Fitting a nanobody to a helix-turn-helix protein

The target is a DNA-binding helix-turn-helix protein from Sphingobacteriaceae, or possibly one domain of it. The site comprises helical surfaces and adjoining loops in its C-terminal half.

Target sequence: MSSVDLNYKVKINHKYSYPHKFNIPNLKYEIYFITWQVIMSQFRYVKHIRNDDIIKALGQRVRDLRSERKLTMEKLAELSGIDYRQLSYIELGQTDPGLSTLHAIAKGLDITLSFLMDSESLR

Starting nanobody: QVQLVESGGGLVQAGGTLKLSCAASGSISSFSRMAWYRQAPGKQRELVASIFSTGYTDYADSVKGRFTISKDNAENTLYLRMNSLKPEDTAVYYCKATELSFDTRDDYWGQGTQVTVSS

Computed backbone of the complex, before any changes:
Amino acid sequence: MSSVDLNYKVKINHKYSYPHKFNIPNLKYEIYFITWQVIMSQFRYVKHIRNDDIIKALGQRVRDLRSERKLTMEKLAELSGIDYRQLSYIELGQTDPGLSTLHAIAKGLDITLSFLMDSESLR
Amino acid sequence: QVQLVESGGGLVQAGGTLKLSCAASGSISSFSRMAWYRQAPGKQRELVASIFSTGYTDYADSVKGRFTISKDNAENTLYLRMNSLKPEDTAVYYCKATELSFDTRDDYWGQGTQVTVSS
Repeated sequence: MSSVDLNYKVKINHKYSYPHKFNIPNLKYEIYFITWQVIMSQFRYVKHIRNDDIIKALGQRVRDLRSERKLTMEKLAELSGIDYRQLSYIELGQTDPGLSTLHAIAKGLDITLSFLMDSESLR
Repeated sequence: QVQLVESGGGLVQAGGTLKLSCAASGSISSFSRMAWYRQAPGKQRELVASIFSTGYTDYADSVKGRFTISKDNAENTLYLRMNSLKPEDTAVYYCKATELSFDTRDDYWGQGTQVTVSS
């Protein structure tokens, strides 16, 4: 099913305010409202997998390894070839870094990616 | 197995210049980091300079501003240009390369080249 069809239905809903809180005058408006709610609830439940606990644990692991090596965040970001703000967000557990970003950080720390991931808090 | 062979060492007067080379038997583009270390008589081996696959470099404080690390991926060679040499720079200089895979760290060392700086 194309995304154009889904976008079209959502825009119609905004214009016509199909999710009314008051009386729906007849059954076909009620059917439209129920159908729209089902469709929108499926879009709300289609989401990326995210685990905030493992994201925070990863951030702490990176911070611990960096501190052991006496590196500033700015220096590690430079050695890794990533943005300082991106590294800061990762260490604070505020962003879920991609695999390539993790690999770059591992190289900046002069360790393997498997060693970076080898922490009890990440299991 | 990658082999590293250093050259360009020798005897030089204080204030002089030397350029060390480290020829690799294979491609150097896959190494996450290459570095120069040195070991003076009676001392521990110490890091002199590093170059990362990202192009970033780092130097020991004692050589910053005097030494320049560089590499040539086409020639599979690492370099160390040493300017304003001092007697305390006298040491055997070693080339190191690090290859990082997902779960394996491989460190390769050259056999070293002697640099002697006379007063």

Numbering runs sequentially along each chain, without an antibody scheme. All structures and binding outcomes here are computed, and none is measured.

Initially, the binder's CDR2 sets Phe52 and Tyr56 against target Leu79, while Asp58 pairs with target Lys75. In CDR3, Leu100 and Phe102 lie along the stretch from target Lys107 to Ser114. Binder Ser32 touches target Lys107, and binder Arg33 and Arg105 form salt bridges with target Asp110. Each step edits the binder and is compared with the working design, the best so far.

What does F52M do in CDR2?

Result: Predicted binding is stronger, and Met52 joins the working design. Both side chains rest against target Leu79, so the contacts alone do not explain the gain. Flexible methionine may fit this hydrophobic neighbor more comfortably than a rigid ring.

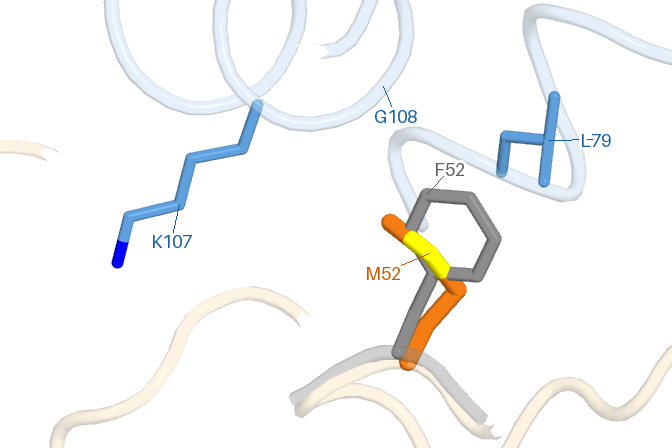
F52M near target Leu79, Lys107 and Gly108, with the old side chain gray, the new one orange and target residues blue. Here and below, any dashes link polar atoms that lie close in one sampled model; the text counts only contacts that most of the models share.

How does Y56L fare in the same loop?

Result: The edit is expected to hurt and is dropped. Tyr56 lies against target Lys75, Glu78 and Leu79. The leucine variant cannot be placed reliably on the target, leaving the cause unclear.

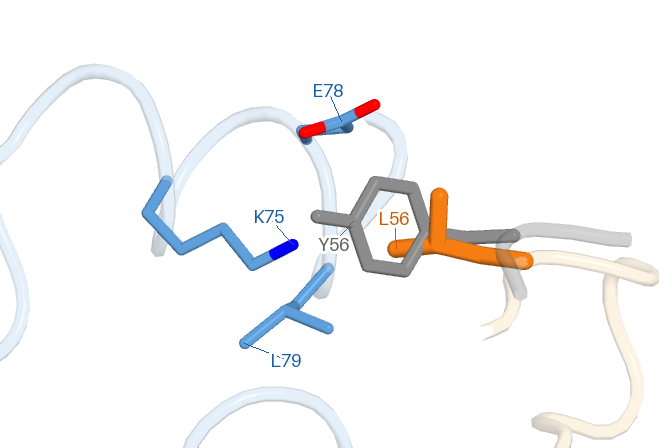
Y56L beside target Lys75, Glu78 and Leu79.

What happens with R105W in CDR3?

Result: Predicted binding is much weaker, so Arg105 stays. Arginine forms a salt bridge with target Asp110 and a hydrogen bond to its backbone. The tryptophan variant has no dependable pose, but losing the positive charge opposite this acid is a likely cost.

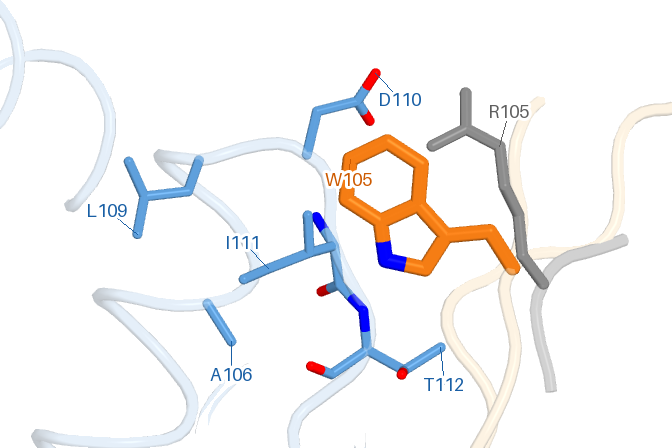
R105W laid onto the earlier design's pose, near target Asp110, Ile111 and Thr112.

What about a larger ring, Y56W?

Result: This variant is expected to be a weaker binder and is set aside. Its placement is too uncertain to show what becomes of tyrosine's contacts with target Lys75, Glu78 and Leu79. Aromatic character alone does not seem to be enough.

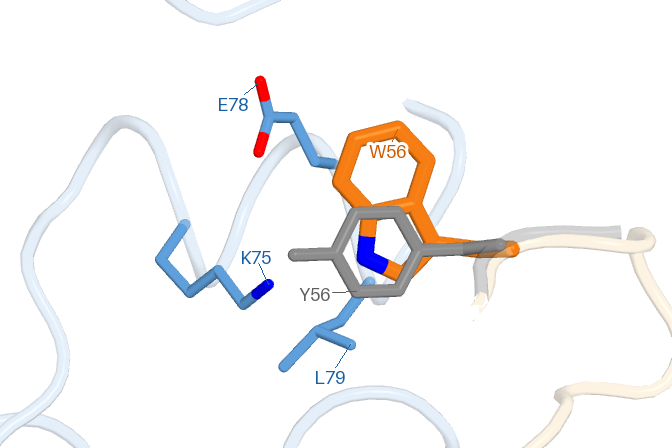
Y56W with target Lys75, Glu78 and Leu79.

What comes of S101R in CDR3?

Result: The edit is predicted to be neutral and is not kept. Serine and arginine both merely graze target Thr112 and Leu113, so the added charge finds no partner. Elsewhere, binder Tyr56 trades packing against target Lys75 for a hydrogen bond to it.

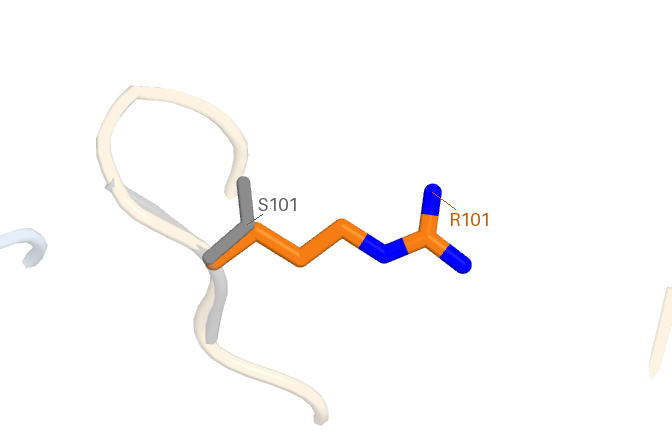
S101R, with no target residue close enough to be drawn.

And T104H, further along that loop?

Result: Predicted binding is about the same, and Thr104 remains. Either residue only brushes target Thr112, suggesting that this position lies at the margin of the interface.

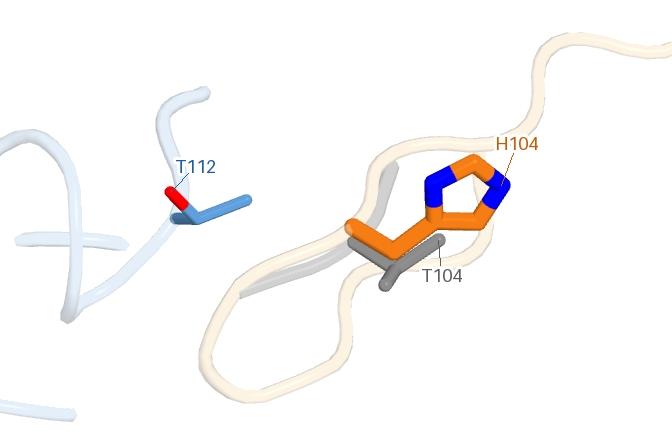
T104H next to target Thr112.

What does S53F do in CDR2?

Result: It is predicted to boost binding greatly and enters the working design. Serine has no lasting target contact, whereas phenylalanine settles against target Ser80, Ala104 and Lys107. The ring probably fills an unused space between helices, covering alanine's methyl group and lysine's hydrocarbon stem. Binder Thr54 also comes to rest on target Gly81.

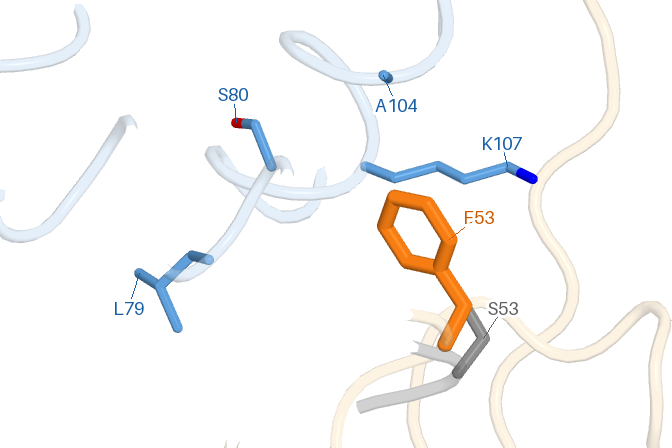
S53F among target Leu79, Ser80, Ala104 and Lys107.

How does L100F fare in CDR3?

Result: The edit is predicted to be strongly deleterious, so Leu100 stays. Leucine fits against target Lys107, Asp110, Ile111 and Thr112. Phenylalanine keeps the latter contacts but loses Lys107, suggesting that a broad, flat ring is the wrong shape for this spot.

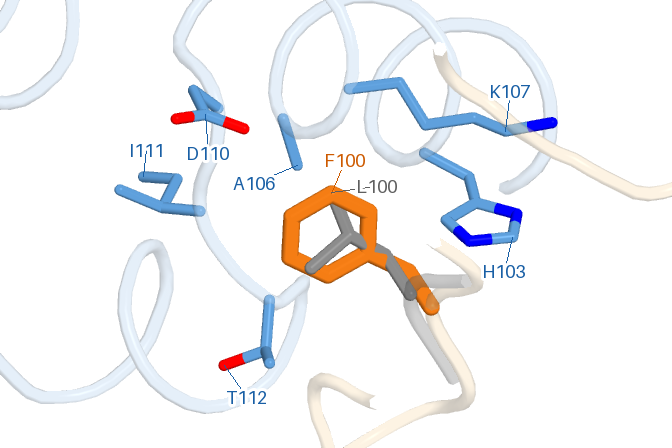
L100F near target Lys107, Asp110, Ile111 and Thr112.

What follows from adding a hydroxyl with F53Y?

Result: Predicted binding is weaker, and Phe53 is retained. Tyrosine still meets target Lys107 but loses Ser80 and Ala104. Binder Thr54 also leaves target Gly81, although Tyr56 gains a hydrogen bond to target Lys75. The polar tip may keep the ring from seating fully.

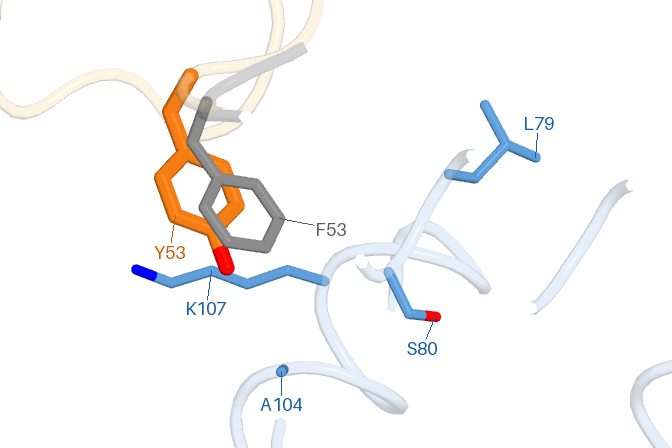
F53Y with target Ser80, Ala104 and Lys107.

What about a charge there, F53R?

Result: This edit is expected to hurt badly and is discarded. No reliable pose emerges to replace the ring's fit against target Ser80, Ala104 and Lys107. Arginine plausibly suits this spot poorly because it brings positive charge to a partly nonpolar surface beside a lysine.

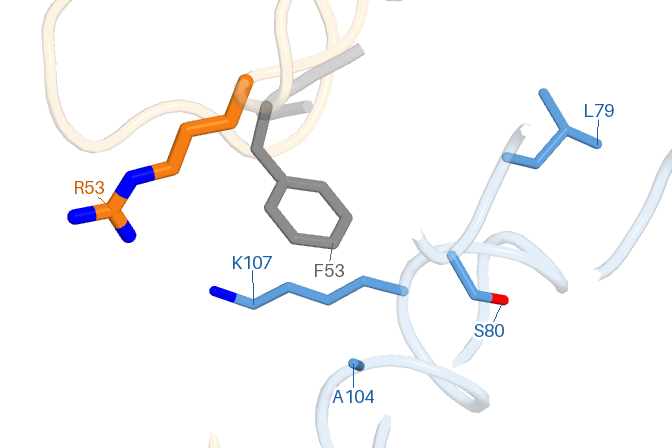
F53R beside target Ser80, Ala104 and Lys107.

What happens with M52R next door?

Result: It is predicted to diminish binding, so Met52 stays. Arginine keeps the contact with target Leu79 and adds hydrogen bonds to the backbone of Lys107 and Gly108. Meanwhile, binder Tyr56 switches its hydrogen bond from target Glu78 to Lys75, and binder Asp58 loses its salt bridge with Lys75. The new bonds may not repay the cost of partly burying a charge.

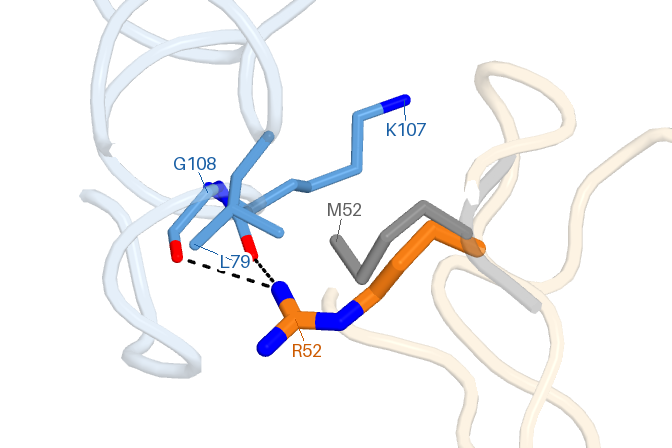
M52R near target Leu79, Lys107 and Gly108.

What does removing a methyl group with T54S do?

Result: The edit is predicted to be beneficial, and the working design adopts it. Threonine leans on target Gly81, while serine hydrogen bonds to the backbone of Glu78 and Leu79. The smaller residue probably brings its hydroxyl closer to the carbonyls at this helix end. Here too, binder Tyr56 shifts its hydrogen bond from Glu78 to Lys75 and the Asp58 salt bridge disappears, so that rearrangement alone does not foretell an outcome.

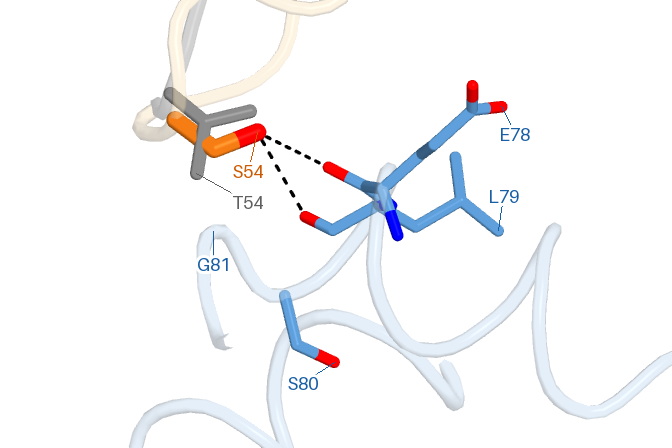
T54S alongside target Glu78, Leu79, Ser80 and Gly81.

How does T104Q fare in CDR3?

Result: Little change in binding is predicted, and the edit is not adopted. Glutamine, like threonine and histidine, scarcely reaches target Thr112.

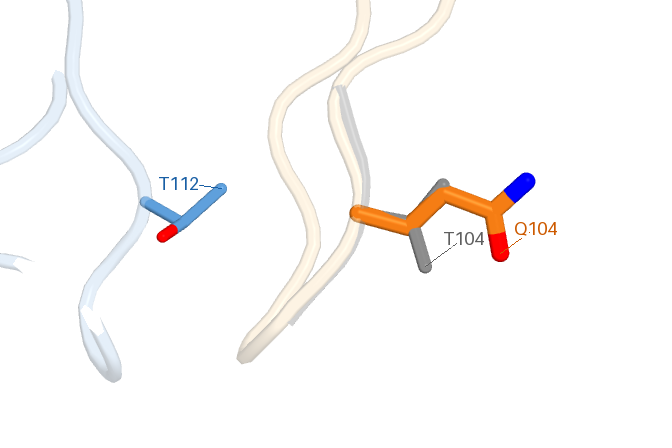
T104Q near target Thr112, with the old binder laid onto the new pose.

What comes of trimming a ring away with Y56A?

Result: The edit is predicted to be neutral, and Tyr56 is kept. Alanine gives up the hydrogen bond and packing with target Lys75 but still touches Glu78 and Leu79. Binder Asp58 regains its salt bridge with Lys75, which may compensate. The ring thus seems dispensable in this design. Leucine and tryptophan, tried in an earlier one, may have fitted awkwardly.

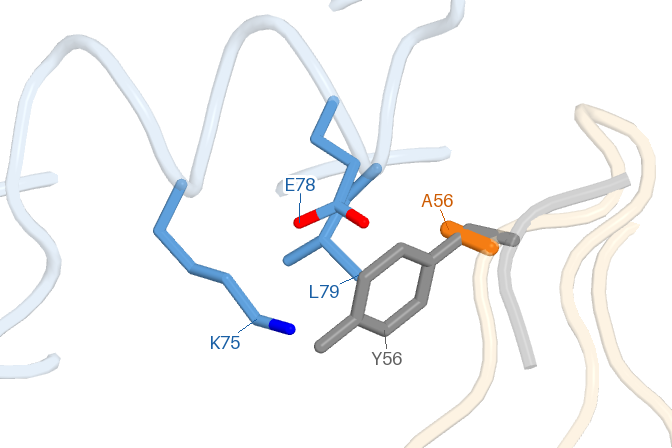
Y56A beside target Lys75, Glu78 and Leu79.

What about S54L in the same loop?

Result: Predicted binding is far weaker, so Ser54 remains. Leucine touches target Gly81 but has no hydroxyl for the backbone of Glu78 and Leu79. Binder Tyr56 regains its hydrogen bond to Glu78 and Asp58 its salt bridge with Lys75, apparently without making up the loss. Serine, threonine and leucine together suggest a preference for a small polar residue.

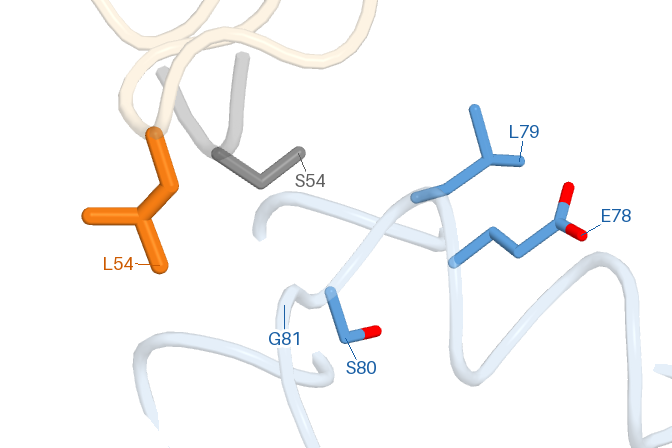
S54L with target Glu78, Leu79 and Gly81.

What does R105Y do in CDR3?

Result: This variant is expected to be a weaker binder, and Arg105 is retained. Tyrosine lies against target Asp110 and hydrogen bonds to it, but cannot form arginine's salt bridge. As with tryptophan, the missing charge is the likely explanation.

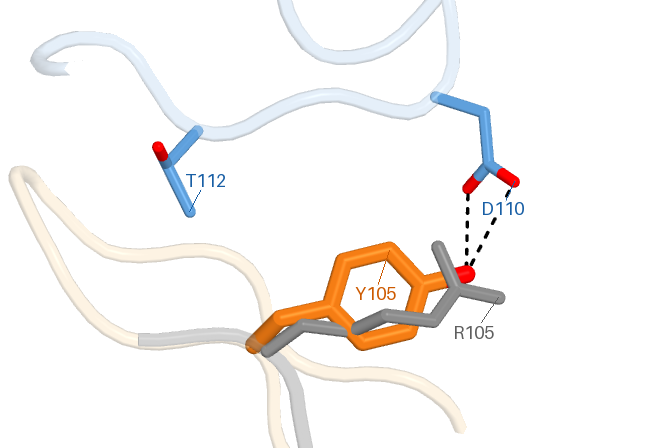
R105Y near target Asp110 and Thr112.

How does F53L fare in CDR2?

Result: It is predicted to diminish binding sharply and is dropped. Leucine only skims target Lys107 and loses phenylalanine's contacts with Ser80 and Ala104. Hydrophobicity alone seems insufficient without the ring's reach and flat face.

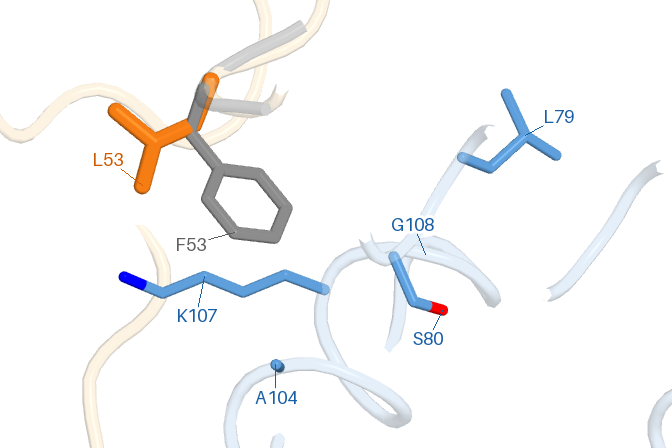
F53L among target Ser80, Ala104 and Lys107.

The best design overall carries F52M, S53F and T54S, all in CDR2. Its predicted binding is much stronger than that of the starting nanobody, with moderate confidence in the modelled interface.

Final sequence: QVQLVESGGGLVQAGGTLKLSCAASGSISSFSRMAWYRQAPGKQRELVASIMFSGYTDYADSVKGRFTISKDNAENTLYLRMNSLKPEDTAVYYCKATELSFDTRDDYWGQGTQVTVSS

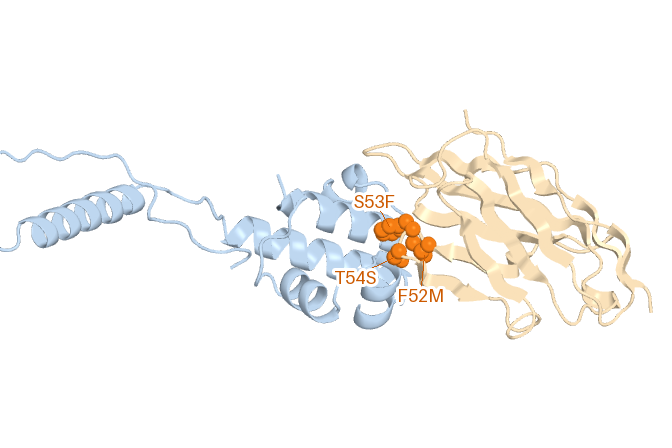
The whole final complex, with the target pale blue, the binder pale orange and side chains that differ from the start shown as orange spheres.

What does this target want from a binder?

In CDR2, the predictions favor a flexible, uncharged methionine at 52 against target Leu79, and a phenylalanine at 53 spanning target Ser80, Ala104 and Lys107. They favor a small hydroxyl side chain at 54, where serine reaches the backbone of target Glu78 and Leu79. Position 56 accepts tyrosine or alanine.

In CDR3, they favor leucine at 100 against target Lys107 and the following loop, and positively charged arginine at 105 opposite target Asp110. Binder Phe102 packs against target Leu113 and Ser114 and hydrogen bonds with them through the backbone, while binder Ser32 touches target Lys107, though neither position is varied. Positions 101 and 104 are indifferent to the edits tried.

The predictions argue against arginine at 52, against tyrosine, arginine or leucine at 53, against a bulky nonpolar residue at 54, against leucine or tryptophan at 56, and against aromatic replacements at 100 and 105.